The target is an AraC effector-binding domain-containing protein, or possibly one domain of it.

Target sequence: MSNKQYEIVTKNGYRAVGMKWDGPWSDSQQLKNVIQTMSERVEELNHAVNPTMQLGLSYHYRPDGFTHYSMYEVTEEQSIPKDMIELHIPELTYFVTRHEKGENIGESYNKISRWLVESEYQAYTEPNVTYYEDTLPIKHERYPHDRDENDPHFEIWIPIVNKL

Starting minibinder: MDLYYFLTLLIGQDSNEEVIERFEELFERNPKFAEIIFESALALLESMYDDGEITEEQYEEMKENAEEAYERFERRRRRRR

The predicted pose of the binder on its target:
Amino acid sequence: MSNKQYEIVTKNGYRAVGMKWDGPWSDSQQLKNVIQTMSERVEELNHAVNPTMQLGLSYHYRPDGFTHYSMYEVTEEQSIPKDMIELHIPELTYFVTRHEKGENIGESYNKISRWLVESEYQAYTEPNVTYYEDTLPIKHERYPHDRDENDPHFEIWIPIVNKL
Amino acid sequence: MDLYYFLTLLIGQDSNEEVIERFEELFERNPKFAEIIFESALALLESMYDDGEITEEQYEEMKENAEEAYERFERRRRRRR
Repeated sequence: MSNKQYEIVTKNGYRAVGMKWDGPWSDSQQLKNVIQTMSERVEELNHAVNPTMQLGLSYHYRPDGFTHYSMYEVTEEQSIPKDMIELHIPELTYFVTRHEKGENIGESYNKISRWLVESEYQAYTEPNVTYYEDTLPIKHERYPHDRDENDPHFEIWIPIVNKL
Repeated sequence: MDLYYFLTLLIGQDSNEEVIERFEELFERNPKFAEIIFESALALLESMYDDGEITEEQYEEMKENAEEAYERFERRRRRRR
């Protein structure tokens, strides 16, 4: 029996609505506050596809910081509430696994990186975007509503493509 | 580069020399941005300590290891100039 469960999943393009954060690595508490604020505002999204599963979509890693979108998937009927924005995520194929309670988060991601190196896949990157040395330049996380910030569990969805 | 996940991985390491070597590798792979990465790592470690994610001992050890690694990187870089 494998202690590591993963899936390769192709998900159709989808719309997400929520809040953007962009900041330095040292502002992790500010990011946690944005994530909490968005979870409290989910009731404003009358057309959320799954209001119990919050998206954490991380992009644009650079030496001094990164961008994080705290969002929910919505249907096309969803209006954009005050101080929120929308994203359209394209159809992508993902390596999907879980971070379990008590596990080291850095190691969870390191295992994904090692898996990719030996696989037929590589990490997907956005066109015309410069990525600083990072094997996983885009990270999508899915937070269940019962996640404990002090000992979290969550899904990790890494966009992938076949190696050229 | 996910600096937070990089630091969380290293905090679990028992060997200071291995931690120093991992920081050196990070700086060598990103020489143009090594100073910004170094400063960001120190600021993030302090934030993790202030928030209670790491102990004072972990903070001080990681800080000293990052500083030693950056000094090694700068010495090596001057020789290749």

All structures and binding effects here come from computation, and none has been measured.

## Candidate 1: Y4->F + I36->T

Y4->F + I36->T tightens the binder's predicted hold on the target. In the first helix, Y4 only grazes the target's W25, whereas phenylalanine settles against I105, a suitably nonpolar partner. In the third helix, threonine keeps isoleucine's contacts with the target's P63 and D64. Either replacement could account for the gain, and both enter the template, the best design so far.

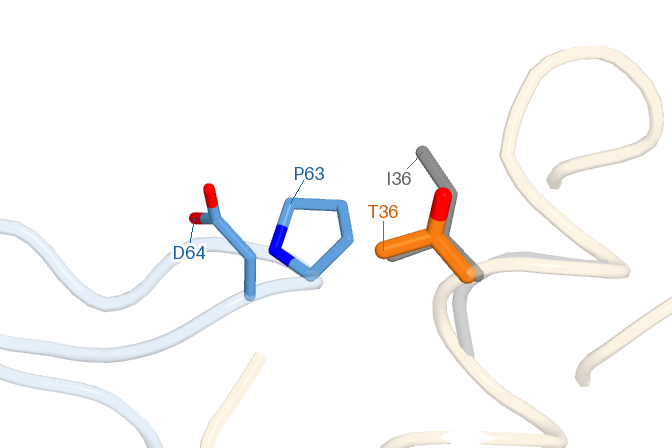
The binder's I36->T, with the old side chain in gray, the new one in orange and the target's P63 and D64 in blue. Each close-up shows one of several predicted models, with close polar atoms joined by dashes; the text follows the consensus of the predictions, so the two can differ.

## Candidate 2: L3->F + F4->M

The L3->F + F4->M variant is predicted to be far less able to bind. Position 3 still touches the target's W25, but methionine at 4 leaves I105 for W25 too, and the binder's M1 loses the target's P63. Crowding around the tryptophan may displace the start of the chain. The template is unchanged.

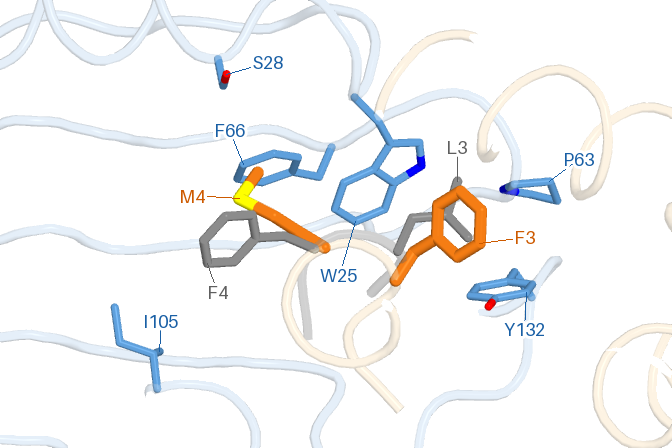
L3->F + F4->M, with target residues including W25, P63 and I105.

## Candidate 3: A43->H + D51->S

The computed verdict on A43->H + D51->S is weaker binding. Histidine, like alanine, only brushes the target's S26. The clearer difference is farther along the third helix, where D51 hydrogen-bonds to the target's S28 and forms a salt bridge with K32. Short, uncharged serine holds neither, which plausibly explains the decline. Neither replacement is kept.

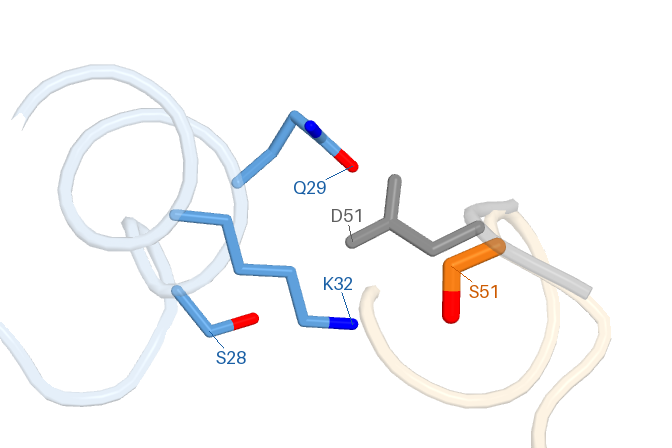
D51->S beside the target's S28, Q29 and K32.

## Candidate 4: M1->V + R29->Y

M1->V + R29->Y loosens the modelled grip. M1 lies against the target's P63 and Y132 and makes backbone hydrogen bonds with Y132 and D134, while valine offers only a backbone bond to E133. In the second helix, tyrosine gives up R29's salt bridge to the target's E133 and finds no stable partner. Either loss could matter, and the template stands.

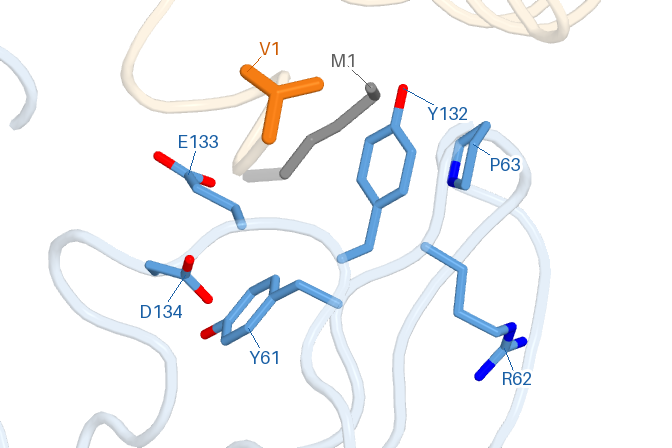
M1->V with the target's Y61 to P63 and Y132 to D134.

## Candidate 5: Y5->L + T36->I

With Y5->L + T36->I, the binder is expected to bind about as well as the template. Leucine keeps tyrosine's contact with the target's Y109 and trades G106 and N110 for I105 and K139. Isoleucine touches the same target residues as threonine, P63 and D64. Both positions may be tolerant, or their effects may cancel. The template keeps Y5 and T36.

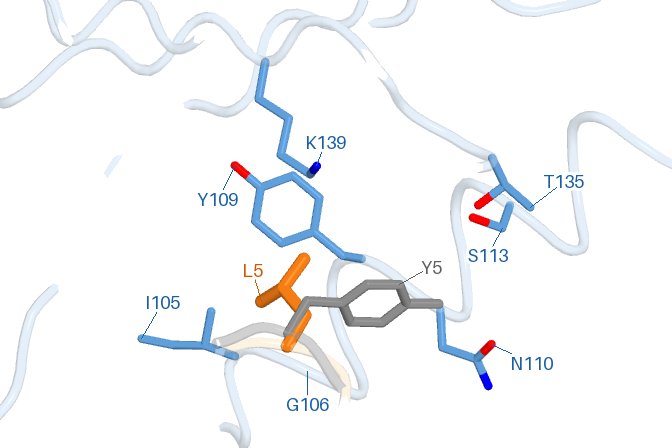
Y5->L among target residues including I105, G106, Y109, N110 and K139.

## Candidate 6: D2->I + T36->V

For D2->I + T36->V, predicted binding is much worse. Isoleucine still touches the target's W25, Y61 and K139, but cannot form aspartate's salt bridge to K139, and the backbone bond to D134 disappears. The binder's M1 and L9 also lose the target's P63 and N110, respectively. Valine preserves the contacts at 36, so the missing charge is the likelier cause. The pair is dropped.

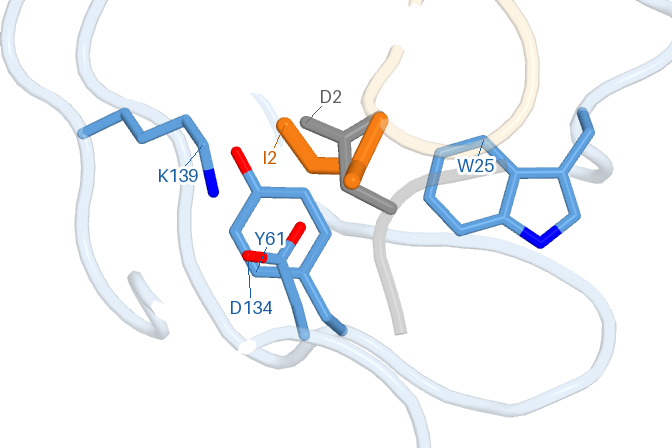
D2->I with the target's W25, Y61, D134 and K139.

## Candidate 7: F33->M + A43->V

F33->M + A43->V leaves the predicted hold far looser, and the binder can no longer be placed with confidence. In the template, the loop residue F33 rests its ring against the target's P63 and Y132, and A43 skims S26. Flexible methionine may substitute poorly for a ring, or branched valine may not fit, but there are no reliable new contacts to tell us. The template stays.

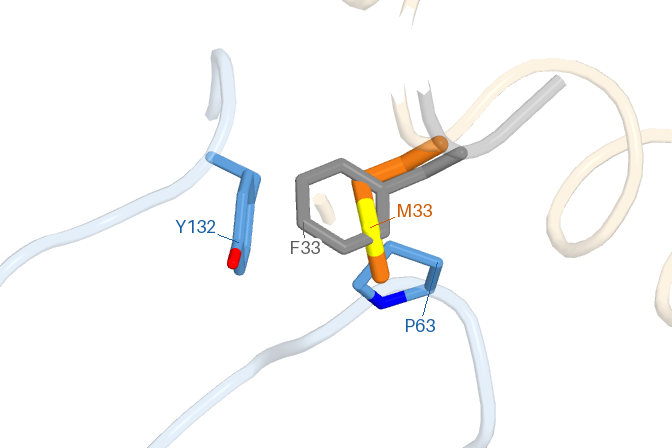
F33->M near the target's P63 and Y132.

## Candidate 8: M1->N + L9->R

The M1->N + L9->R variant is computed to be less able to bind. Polar asparagine loses methionine's packing and backbone bonds, and just brushes the target's W25, Y61 and K139. Arginine keeps leucine's contacts with the target's G106, E107 and N110 and adds a salt bridge to E107, but it also approaches the like-charged R114. The new bridge apparently cannot offset these costs, so neither replacement carries forward.

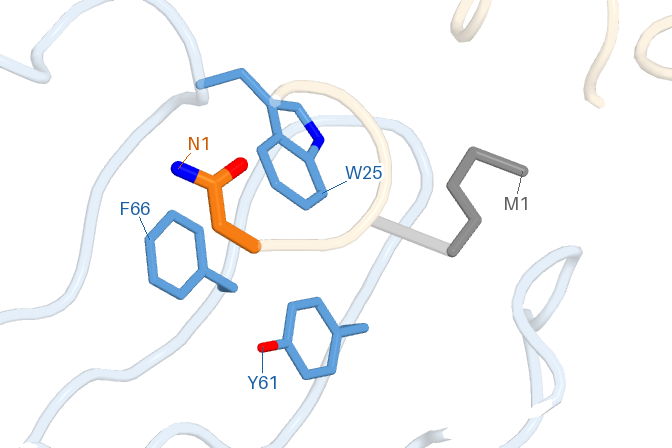
M1->N with the target's W25, Y61 and F66, the old binder laid onto the new pose.

## Candidate 9: D2->M + L44->R

Modelled binding falls sharply with D2->M + L44->R. Methionine reaches the target's H60 and F66 and shifts its backbone bond from D134 to E133, but the K139 salt bridge is gone. Arginine makes only glancing contact with the target's W25, where L44 sits snugly, and the binder's M1 slips off P63. Swapping charged and nonpolar character seems to suit neither site. The template remains.

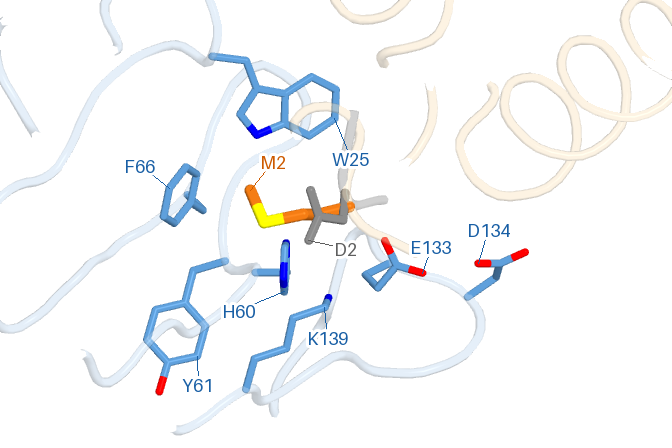
D2->M among target residues including W25, H60, F66, E133, D134 and K139.

## Candidate 10: Y5->N + S47->A

Y5->N + S47->A makes the expected hold tighter. Asparagine keeps tyrosine's contacts with the target's G106 and Y109 but loses N110. Alanine still touches the target's S26, without serine's hydrogen bonds to S28 and the S26 backbone. The contacts do not explain this gain, though alanine's general preference for helices could help. Both replacements join the template.

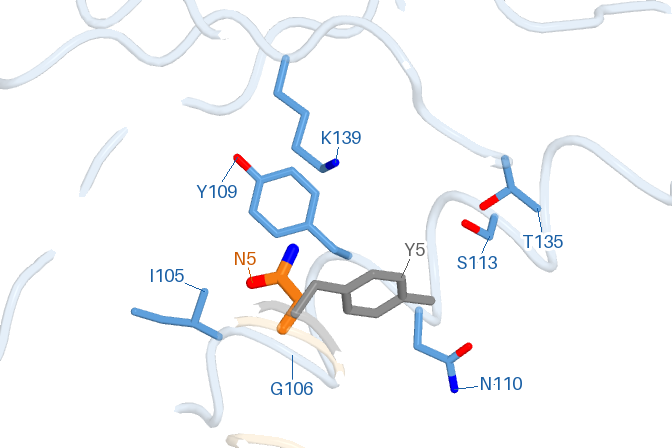
Y5->N among target residues including G106, Y109 and N110.

## Candidate 11: L9->F + F33->H + A43->G + E53->D

The L9->F + F33->H + A43->G + E53->D variant is predicted to be better able to bind. Each position keeps its target partners: F9 covers G106, E107 and N110, H33 presents a ring to P63 and Y132, G43 skims S26, and D53 pairs with K32.

Elsewhere, the binder's S40 gains contact with the target's W25, D2 loses it, and D51 gains a salt bridge to K32, a contact that comes and goes between models. This suggests a subtle reseating for which no single replacement can be credited. All four enter the template.

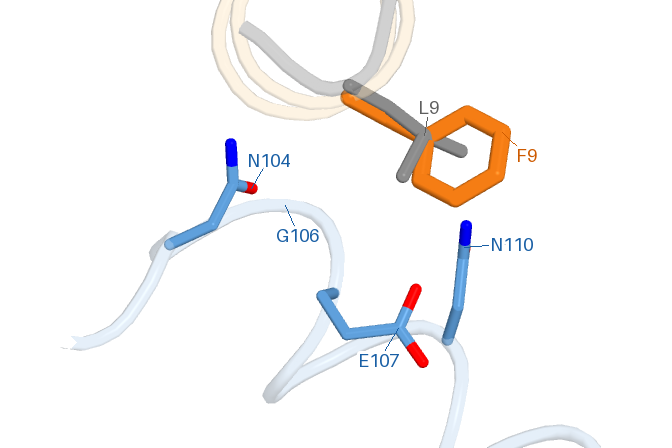
L9->F with the target's N104, G106, E107 and N110.

## Candidate 12: S40->T + D51->E

The computed verdict on S40->T + D51->E is much weaker binding. Threonine still touches the target's W25 but loses serine's hydrogen bond to the P63 backbone. The longer glutamate keeps the bridge to the target's K32 and trades Q29 for S28, while the binder's D53 loses its own K32 bridge. M1 and F4 also come away from the target's R62 and I105, respectively. Even conservative replacements appear able to upset the fit, and these are set aside.

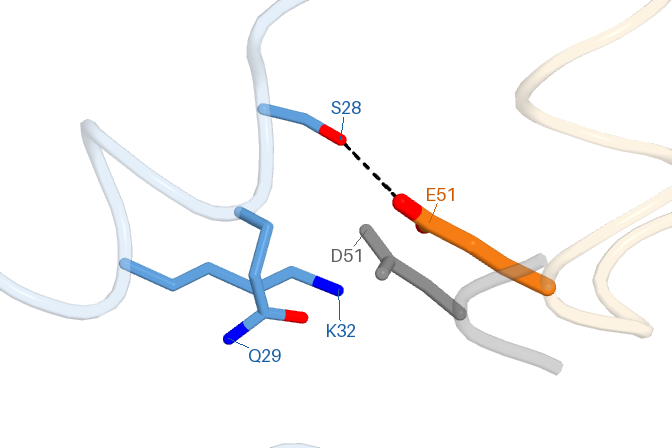
D51->E beside the target's S28, Q29 and K32.

## Candidate 13: L3->A + F9->R

L3->A + F9->R greatly loosens the predicted grip, and no dependable bound arrangement emerges. Alanine removes most of the side chain that meets the target's W25, while arginine puts a charge where F9 covers G106, E107 and N110. Two supports on the first helix are probably weakened at once. The template keeps L3 and F9.

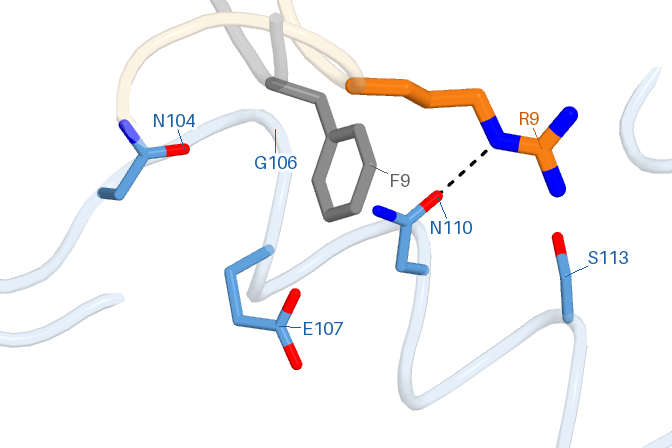
F9->R with target residues including G106, E107 and N110.

## Candidate 14: I37->V + L44->F

With I37->V + L44->F, the binder is expected to bind less well. Valine still meets the target's P63, with one carbon fewer. Phenylalanine keeps leucine's contact with the target's W25 and extends to S28. Elsewhere, the binder's D2 regains its backbone bond to D134, while F9 loses N110. These mixed changes offer no clear explanation, and the template is retained.

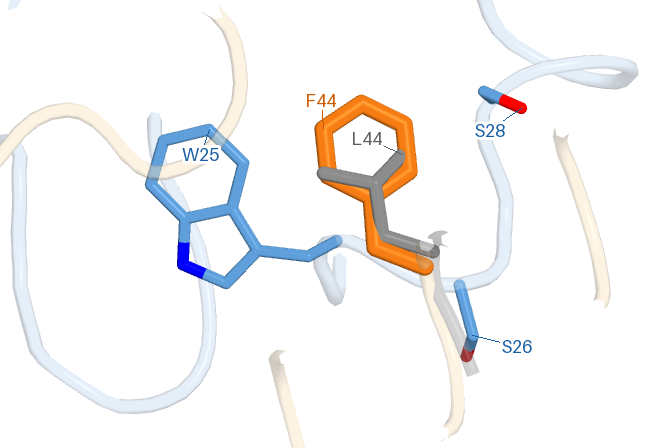
L44->F with the target's W25, S26 and S28.

## Candidate 15: N5->L + R29->M + S40->K + L44->S

For N5->L + R29->M + S40->K + L44->S, predicted binding is far worse, and the binder's placement becomes uncertain. Methionine cannot make R29's bridge to the target's E133, lysine is much longer than the serine that bonds to P63, and serine lacks L44's nonpolar surface for W25. Leucine at 5, beside the target's Y109, appears without penalty in candidate 5, so the other three are likelier causes. None is kept.

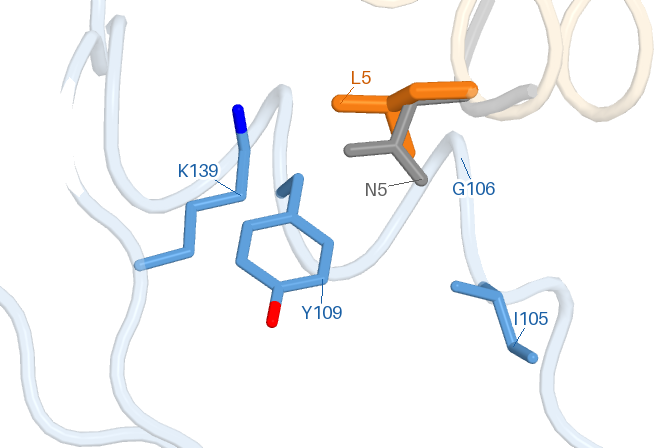
N5->L with the target's I105, G106, Y109 and K139, the variant laid onto the template's pose.

## Candidate 16: D2->Y + T36->I

D2->Y + T36->I leaves the modelled hold much looser. Tyrosine lies against the target's W25 and Y61 but forfeits aspartate's hydrogen bond to Y61 and salt bridge to K139, and the binder's M1 loses R62. Isoleucine at 36 again preserves its contacts. As in candidates 6 and 9, a large drop accompanies an uncharged residue at 2, pointing to the aspartate's importance. The template stands.

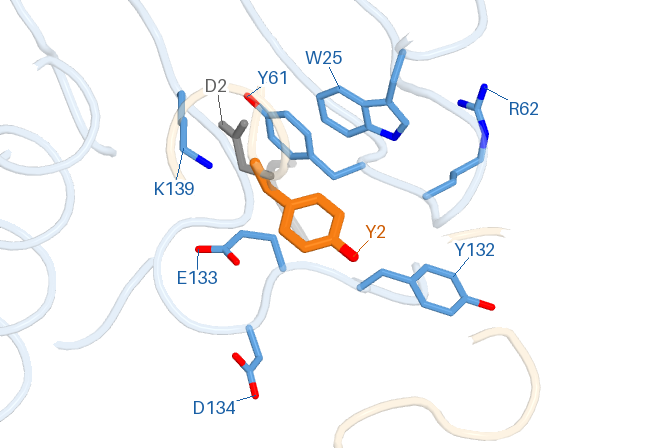
D2->Y among target residues including W25, Y61, R62 and K139.

## Candidate 17: F9->Y + L44->I

The F9->Y + L44->I variant is computed to be far less able to bind. Tyrosine keeps the target's G106, E107 and N110, and isoleucine keeps W25, although the binder's F4 moves from I105 to W25. That shift also accompanies the drop in candidate 12, but the contacts do not show whether the added hydroxyl or the altered branching is responsible. Both replacements are dropped.

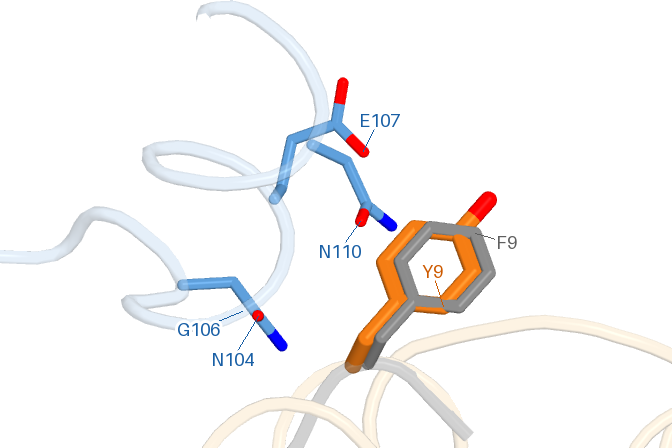
F9->Y with the target's N104, G106, E107 and N110.

## Candidate 18: M1->L + F4->D + F9->M + R29->Q

Predicted binding worsens greatly with M1->L + F4->D + F9->M + R29->Q, and no trustworthy complex results. Aspartate puts a charge where F4 meets the target's nonpolar I105, and glutamine cannot form R29's salt bridge to E133. Leucine at 1 and methionine at 9 reshape two further contact points. The loss cannot be assigned to any one of them, and the template is unchanged.

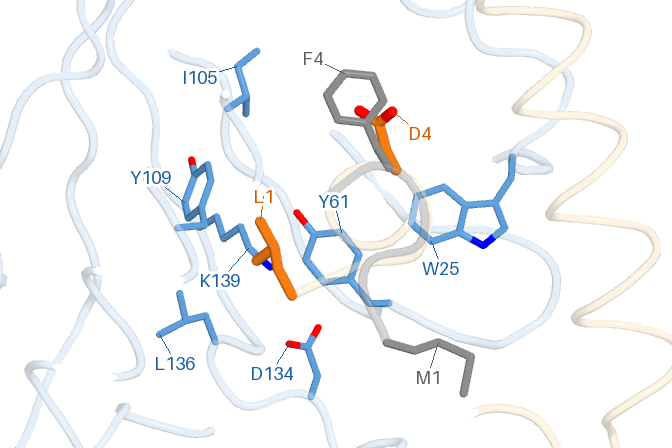
M1->L + F4->D among target residues including W25, Y61, I105 and D134, the variant laid onto the template's pose.

## What this target wants

The best design is candidate 11, which carries Y4->F + Y5->N + L9->F + F33->H + I36->T + A43->G + S47->A + E53->D. It is predicted to bind far better than the starting design, with a confidently modelled interface.

Final sequence: MDLFNFLTFLIGQDSNEEVIERFEELFERNPKHAETIFESALGLLEAMYDDGDITEEQYEEMKENAEEAYERFERRRRRRR

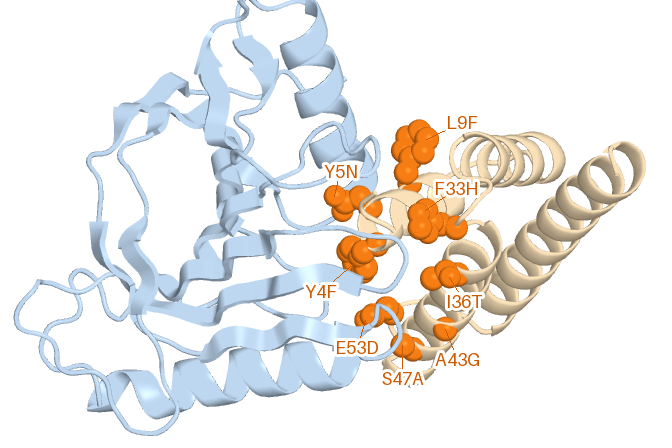
The final complex, with the target in pale blue, the binder in pale orange and the side chains that differ from the start as orange spheres.

Because every candidate combines replacements, the preferences at single positions are inferences. The predictions favor keeping the binder's first residues: M1 against the target's R62, P63 and Y132, and D2 paired with K139 and hydrogen-bonded to Y61. They favor nonpolar side chains of particular shapes, with L3 and L44 on the target's W25, F4 on I105, and F9 across G106, E107 and N110. The binder's T8, never varied, adds hydrogen bonds to the target's N104 and G106.

Around the target's P63, the favored set is a ring at binder position 33, isoleucine at 37 and a small hydrogen-bonding serine at 40. Complementary charges complete the interface, with the binder's R29 facing the target's E133, and D51 and D53 facing K32. Positions 5 and 36 appear more forgiving, and very small residues seem to suit 43 and 47.

The predictions argue against removing those charges, replacing M1, enlarging positions 40 or 43, or putting charged side chains on the nonpolar contacts. Even close substitutes deserve caution, since a replacement can keep its own partners while contacts elsewhere come apart.